Recognition of a CdiI immunity protein by a helical minibinder

The target is a CdiI immunity protein domain-containing protein from Bacillaceae. Its site spans helices and adjoining loops, where tyrosines lie among charged and polar side chains.

Target sequence: MARVEERFKTLRYFVDGYYNQSIDDDEFDDRVRDFRDYEPECLVNALRRELADLRTVIAQADRETFKKVEVFLHDNRLRYIEFEDGEAFIERVLCILDETSS

Starting minibinder, 91 residues: SEEEEEELSEEELDALMDYQGQVFRELYQMRMELKEARSEEAVRNTKIKLRLLMEVVDKAGPPPRFYKQLEYAKRKVEREMEEVSEELEEQ

Predicted structure:
Amino acid sequence: MARVEERFKTLRYFVDGYYNQSIDDDEFDDRVRDFRDYEPECLVNALRRELADLRTVIAQADRETFKKVEVFLHDNRLRYIEFEDGEAFIERVLCILDETSS
Amino acid sequence: SEEEEEELSEEELDALMDYQGQVFRELYQMRMELKEARSEEAVRNTKIKLRLLMEVVDKAGPPPRFYKQLEYAKRKVEREMEEVSEELEEQ
Repeated sequence: MARVEERFKTLRYFVDGYYNQSIDDDEFDDRVRDFRDYEPECLVNALRRELADLRTVIAQADRETFKKVEVFLHDNRLRYIEFEDGEAFIERVLCILDETSS
Repeated sequence: SEEEEEELSEEELDALMDYQGQVFRELYQMRMELKEARSEEAVRNTKIKLRLLMEVVDKAGPPPRFYKQLEYAKRKVEREMEEVSEELEEQ
């Protein structure tokens, strides 16, 4: 069984460099586009896989694992993701990653 | 050109991601400390921390793509310091 730190290392990198660096939804969307457009494709694909993994955790109602992931991602109180908001967060990121890039 | 981002091994990319992620996290933490402590001391301390962190990063020589994202995160800290300073002058 892979540890949270191994399973979600790219997600943590994304949160640190992009999600936490935005203030509102429009800025966040632009930050996701920057990740998609400027990071290596292997990292973009890893983020997709890790988000799909997290979606499964949510679908299984595995709140314990979700909490471990949230703790691993960051301990910042301003950007905490509630379990009930996790699916919307994932869908927003994946939707942008799937846009036609310019 | 050598700036087209050399192909890194999976291990090299993981190590780079860990390093760059830590730099981003430190910049984020500086900004959060400022949001909580709206004081001249916090601004002064953040200026010192930011300068020291950038010296370390510049010595390491990050890839061009990281530098753009680094500048974005750095500017967020700088803007917060400016906002705190402006608030203190308005008091």

The binder meets this site with its second and fourth helices. All structures and binding outcomes here are computed rather than measured. Each trial mutates the parent, the best binder so far, and mutations carry forward only when the variant ranks higher. Residues belong to the binder unless assigned to the target.

The first trial changes Phe24 to Leu and Gln69 to Asn, and predicted affinity is lower. In the second helix, Phe24 rests against target Tyr13, Asp16 and Gly17, whereas leucine only grazes the last two. In the fourth, Asn69 hydrogen bonds to target Tyr18, Arg31 and Glu39. These bonds may fail to repay the lost packing, although either mutation could be responsible.

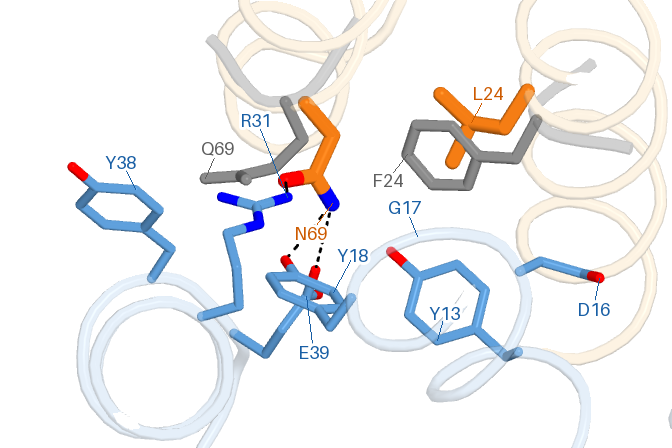
Gln69 to Asn and Phe24 to Leu near target Tyr13, Gly17 and Tyr18, with old side chains gray, new ones orange and target residues blue. The close-ups each come from a single predicted structure, whose polar contacts are dashed; some don't hold up in repeat predictions, and the text doesn't count them.

Changing Arg25 to His and Arg31 to Glu leaves the rank about the same. Histidine gives up a salt bridge to target Asp16, while position 31 trades a hydrogen bond to the backbone of target Asn20 for one to target Ser22. The binder shifts, and new packing by Phe24 and Tyr28 may offset the losses.

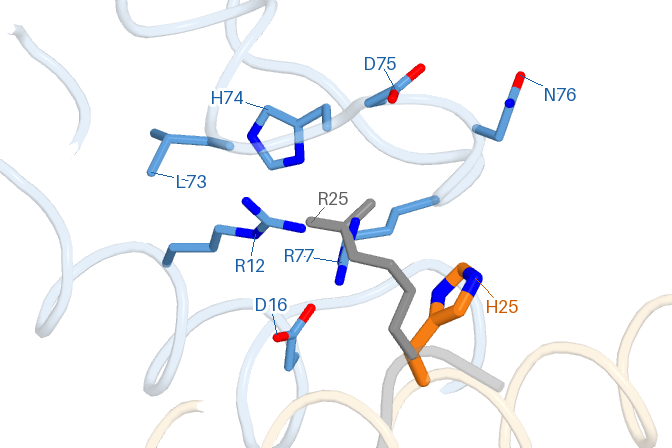
Arg25 to His beside target Arg12, Asp16 and Asn76.

With Gly21 to Phe and Lys76 to Thr, the design ranks far lower, and no reliable complex is predicted. Gly21 lies close to target Tyr13 and Asp16, where a ring may not fit. Threonine also cannot reproduce the salt bridge from Lys76 to target Glu27.

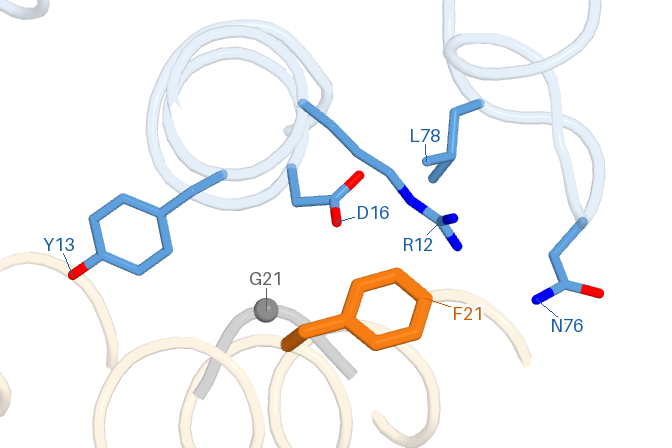
Gly21 to Phe beside target Arg12, Tyr13 and Asp16.

Gln69 to Ser is expected to help, and the variant becomes the parent. Glutamine lies against target Tyr18 and hydrogen bonds to target Arg31, but the shorter serine only brushes them. Elsewhere, the Phe24 backbone gains a hydrogen bond to target Gln21, and Arg65 loses one to the backbone of target Tyr38. These exchanges do not clearly explain the gain.

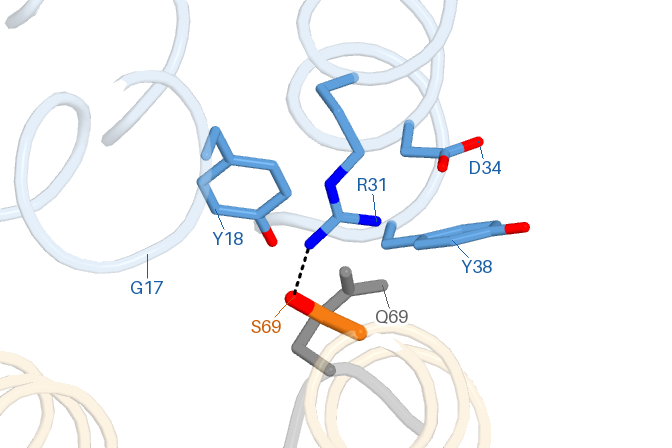
Gln69 to Ser among target Tyr18, Arg31 and Tyr38.

For Gly21 to Tyr alone, predicted affinity is far lower. The binder again has no dependable placement, which suggests that the second helix passes too close to target Tyr13 and Asp16 to admit an aromatic ring here.

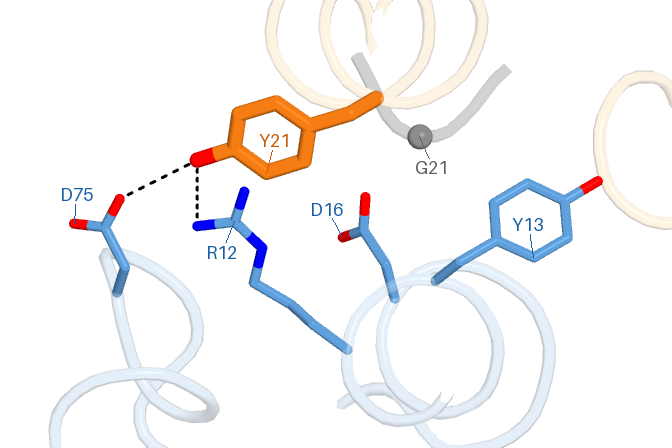
Gly21 to Tyr near target Tyr13 and Asp16.

Leu13 to Trp together with Tyr72 to Asp ranks far lower, leaving the bound arrangement uncertain. In the parent, Leu13 touches target Cys42 and Leu43, while Tyr72 lies across target Gln21, Ser22, Glu27 and Arg31. Tryptophan may crowd the first patch, and aspartate would cover little of the second.

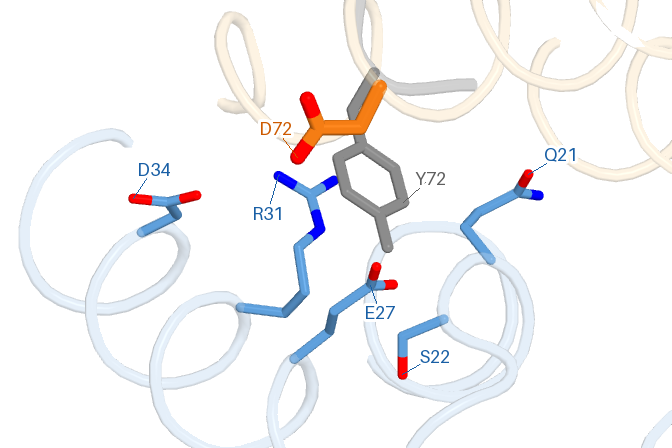
Tyr72 to Asp, overlaid on the parent's pose, with target Gln21, Glu27 and Arg31.

On its own, Tyr72 to Glu is expected to hurt greatly, and it too yields no reliable complex. Tyrosine supplies both a broad ring and a hydrogen bond to target Glu27. Glutamate removes the ring and would bring a negative charge toward that carboxylate, so lost packing and repulsion are both plausible causes.

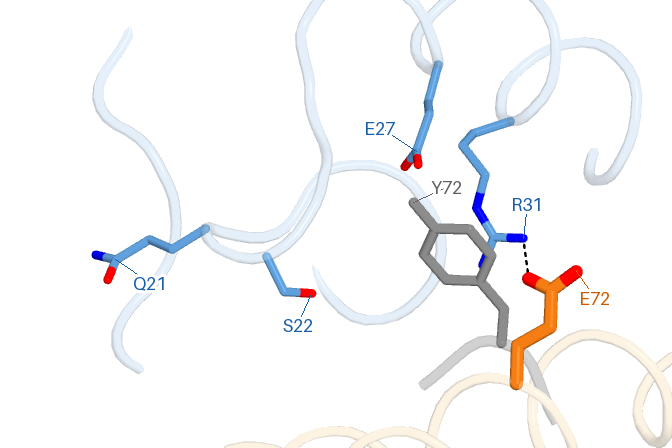
Tyr72 to Glu near target Glu27 and Arg31.

Leu8 to Tyr and Arg65 to Trp leave predicted affinity essentially unchanged. Position 8, in a loop, makes no lasting contact with either side chain. Trp65 settles against target Glu39 and Pro40, where arginine makes only glancing contact nearby, but the Phe24 backbone loses its bond to target Gln21.

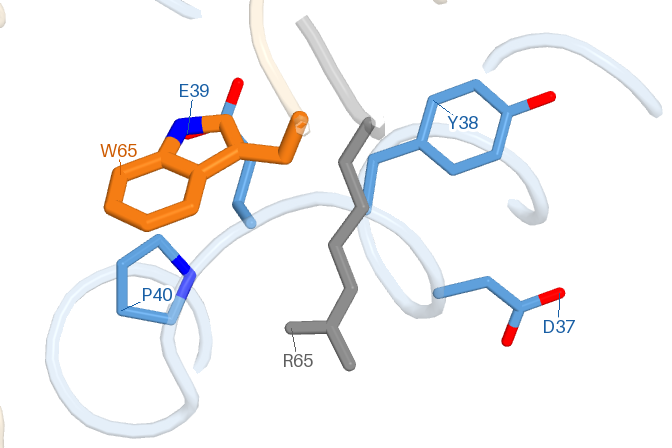
Arg65 to Trp beside target Tyr38, Glu39 and Pro40.

Pairing Phe24 to Leu with Met32 to Ala gives a design that ranks far lower. Of the ring's partners, leucine retains only target Gly17. Ala32 meets target Gln21, while Tyr72 and Ala73 lose it. Both leucine variants forfeit target Tyr13, suggesting that a branched side chain covers this surface less well than a flat ring.

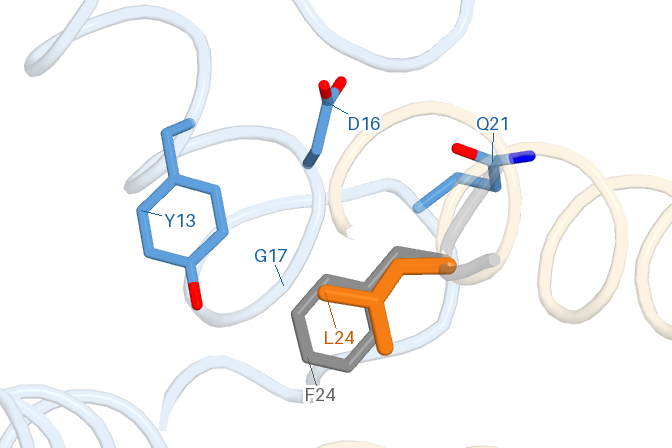
Phe24 to Leu with target Tyr13, Asp16 and Gly17.

Predicted affinity is far lower for Phe24 to Pro with Arg31 to Gln, and the binder cannot be placed with confidence. The parent's Arg31 only skims the target loop around Asn20. Proline is the likelier cause, since it removes the aromatic contact and tends to distort a helix.

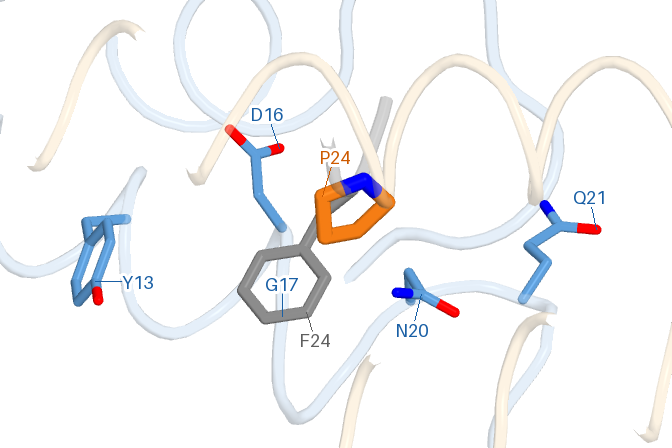
Phe24 to Pro near target Tyr13, Gly17 and Gln21.

Phe24 to Tyr combined with Arg25 to Asp ranks far lower, with no trustworthy bound structure. Aspartate would replace the salt bridge to target Asp16 with a like charge, and the tyrosine hydroxyl may fit poorly near target Gly17. The trial cannot separate these effects.

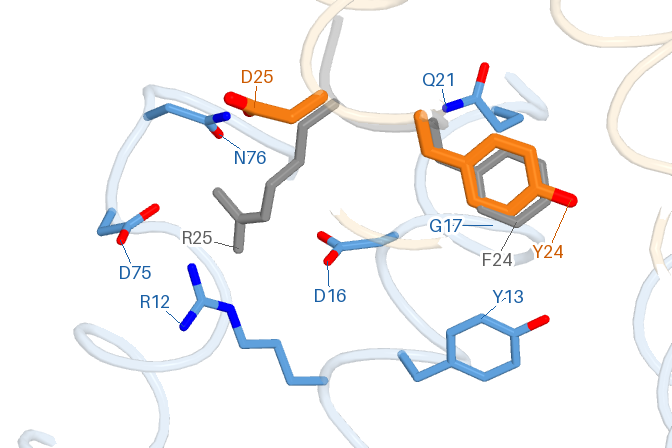
Phe24 to Tyr and Arg25 to Asp, overlaid on the parent's pose, with target Tyr13, Asp16 and Gly17.

Asp14 to Asn and Arg31 to Met are together expected to be neutral. The salt bridge from Asp14 to target Lys9 becomes a hydrogen bond, and Met31 leans on target Ser22. Target Gln21 gains contact with Tyr28 but loses Phe24, Tyr72 and Ala73, so the changes may roughly cancel.

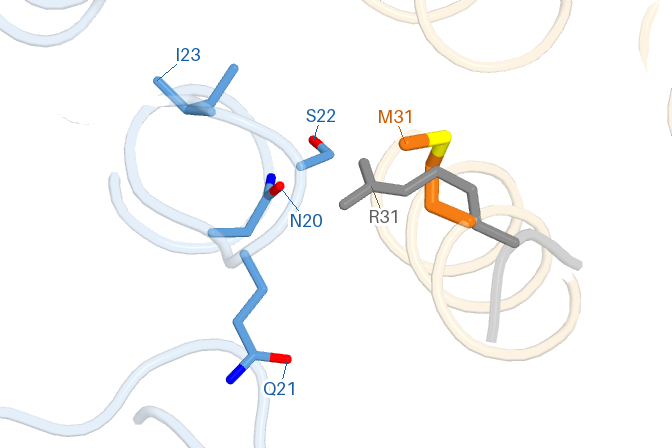
Arg31 to Met beside target Asn20, Gln21 and Ser22.

With Tyr28 to Asn and Pro62 to Leu, predicted affinity is higher, and both mutations carry forward. Tyr28 touches target Leu78, whereas the compact amide of Asn28 hydrogen bonds to target Gln21 and the backbone of target Asp16. That polar fit may explain the gain. Position 62 has no persistent target contact, but an effect through its loop remains possible.

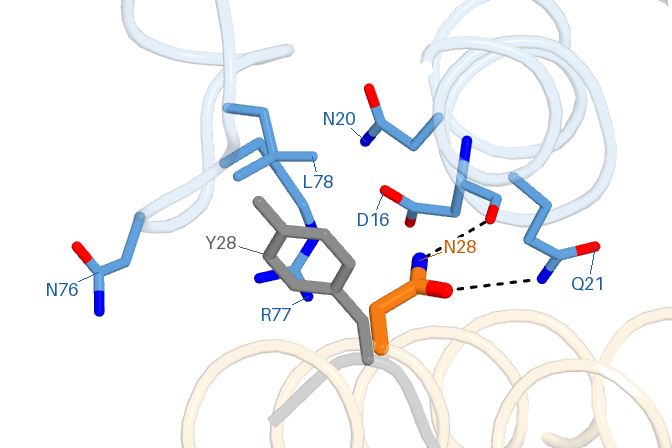
Tyr28 to Asn among target Asp16, Gln21 and Leu78.

Glu2 to Leu with Gly21 to Ala is expected to hurt greatly. Position 2 stays outside the interface. The new methyl group of Ala21 presses on target Asp16, while Phe24 loses target Tyr13 and Ala73 loses target Gln21. Even a small nonpolar addition here appears able to disturb neighboring packing.

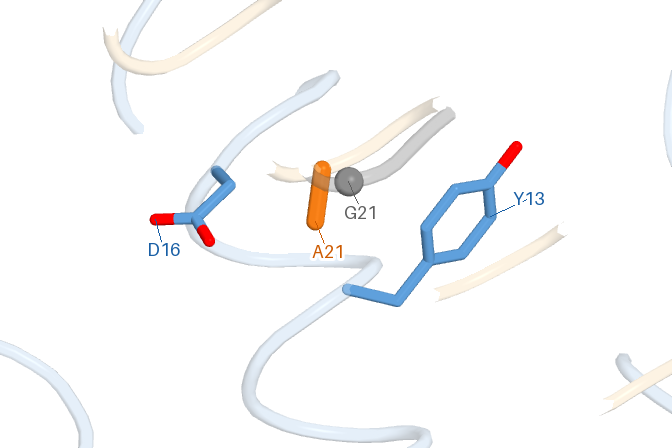
Gly21 to Ala beside target Tyr13 and Asp16.

Gly21 to Ser ranks about level with the parent. Serine hydrogen bonds to target Asp16, and Asp18 gains a salt bridge to target Arg12. Size alone therefore cannot explain this position. A small side chain may be tolerated if a polar bond repays the cost of accommodating it.

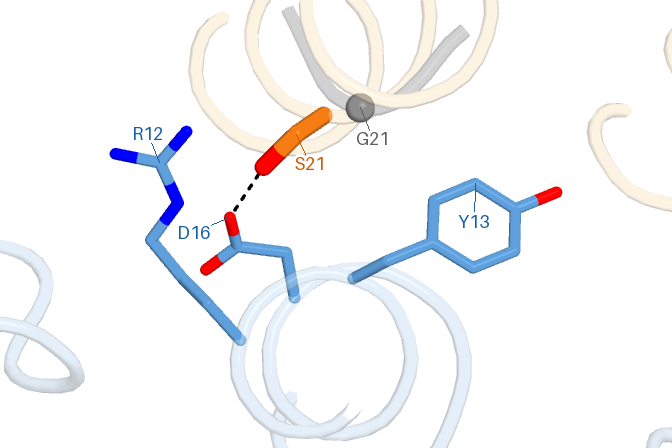
Gly21 to Ser with target Arg12, Tyr13 and Asp16.

Lengthening Asp14 to Glu makes little difference to predicted affinity. The salt bridge to target Lys9 survives, although the longer side chain approaches the like charge of target Glu6. Either acid seems adequate.

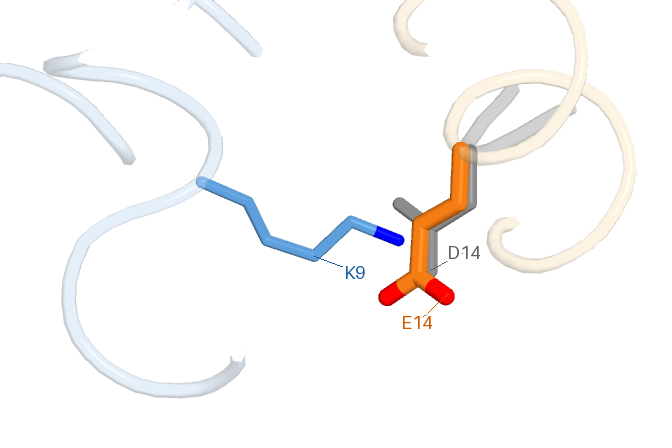
Asp14 to Glu beside target Lys9.

Arg31 to Tyr with Lys68 to His ranks higher and becomes the parent. Tyr31 exchanges a hydrogen bond to the backbone of target Asn20 for packing against target Gln21 and Ser22. His68, like lysine, rests on target Tyr38. Met32 also gains contact with target Gln21, and Phe66 with target Pro40. Fuller coverage of these loops may be the benefit, though neither mutation is tested alone.

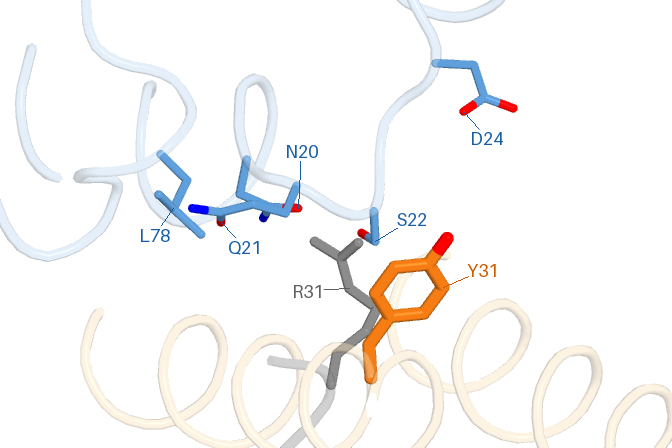
Arg31 to Tyr near target Asn20, Gln21 and Ser22.

After Glu10 to Gln and Lys76 to Leu, predicted affinity is lower. Position 10 has no stable partner before or after. Lys76 forms a salt bridge with target Glu27 and a hydrogen bond to the backbone of target Ser22. Leucine can make neither, which probably accounts for the decline.

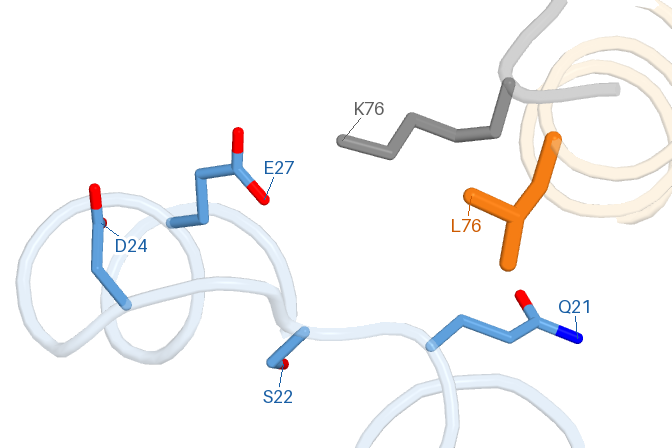
Lys76 to Leu near target Ser22 and Glu27.

Phe24 to Ala with Arg65 to Lys ranks far lower. Phenylalanine spans target Tyr13, Asp16, Gly17 and Tyr18, of which alanine reaches only Asp16. Lys65 sits more loosely at target Pro40, and Ser69 loses the hydrogen bonds it now makes to target Arg31 and Glu39. The missing ring is the likeliest cause.

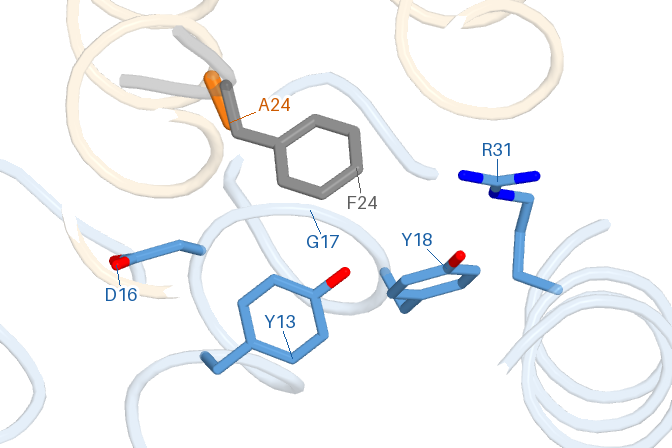
Phe24 to Ala among target Tyr13, Asp16, Gly17 and Tyr18.

The best design carries Tyr28 to Asn, Arg31 to Tyr, Pro62 to Leu, Lys68 to His and Gln69 to Ser. It ranks far higher than the starting binder, and its interface is predicted with confidence.

Final sequence: SEEEEEELSEEELDALMDYQGQVFRELNQMYMELKEARSEEAVRNTKIKLRLLMEVVDKAGLPPRFYHSLEYAKRKVEREMEEVSEELEEQ

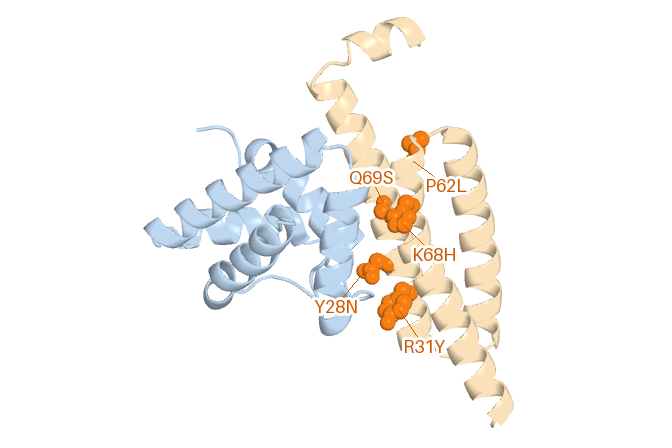
The final complex, with the target pale blue, the binder pale orange and side chains that differ from the start as orange spheres.

Against this target, the predictions favor two aromatic anchors: phenylalanine at 24, over the target surface around Tyr13 and Gly17, and tyrosine at 72, against target Arg31 and bonded to target Glu27. Every variant lacking Phe24 ranks lower, although each carries a second mutation. Met17 and Gln20, never varied, also cover target Tyr13. Lysine is favored at 76, opposite target Glu27, while the salt bridges from positions 14 and 25 appear more replaceable.

Around these anchors, the predictions favor a small serine at 69 and, with less certain individual credit, an amide at 28 and an aromatic ring at 31 facing the target loop from Asn20 to Ser22. Position 21 is best kept as glycine or serine. The changes they disfavor are alanine or a ring at 21, replacement of Phe24, an acid at 72 and loss of the positive charge at 76.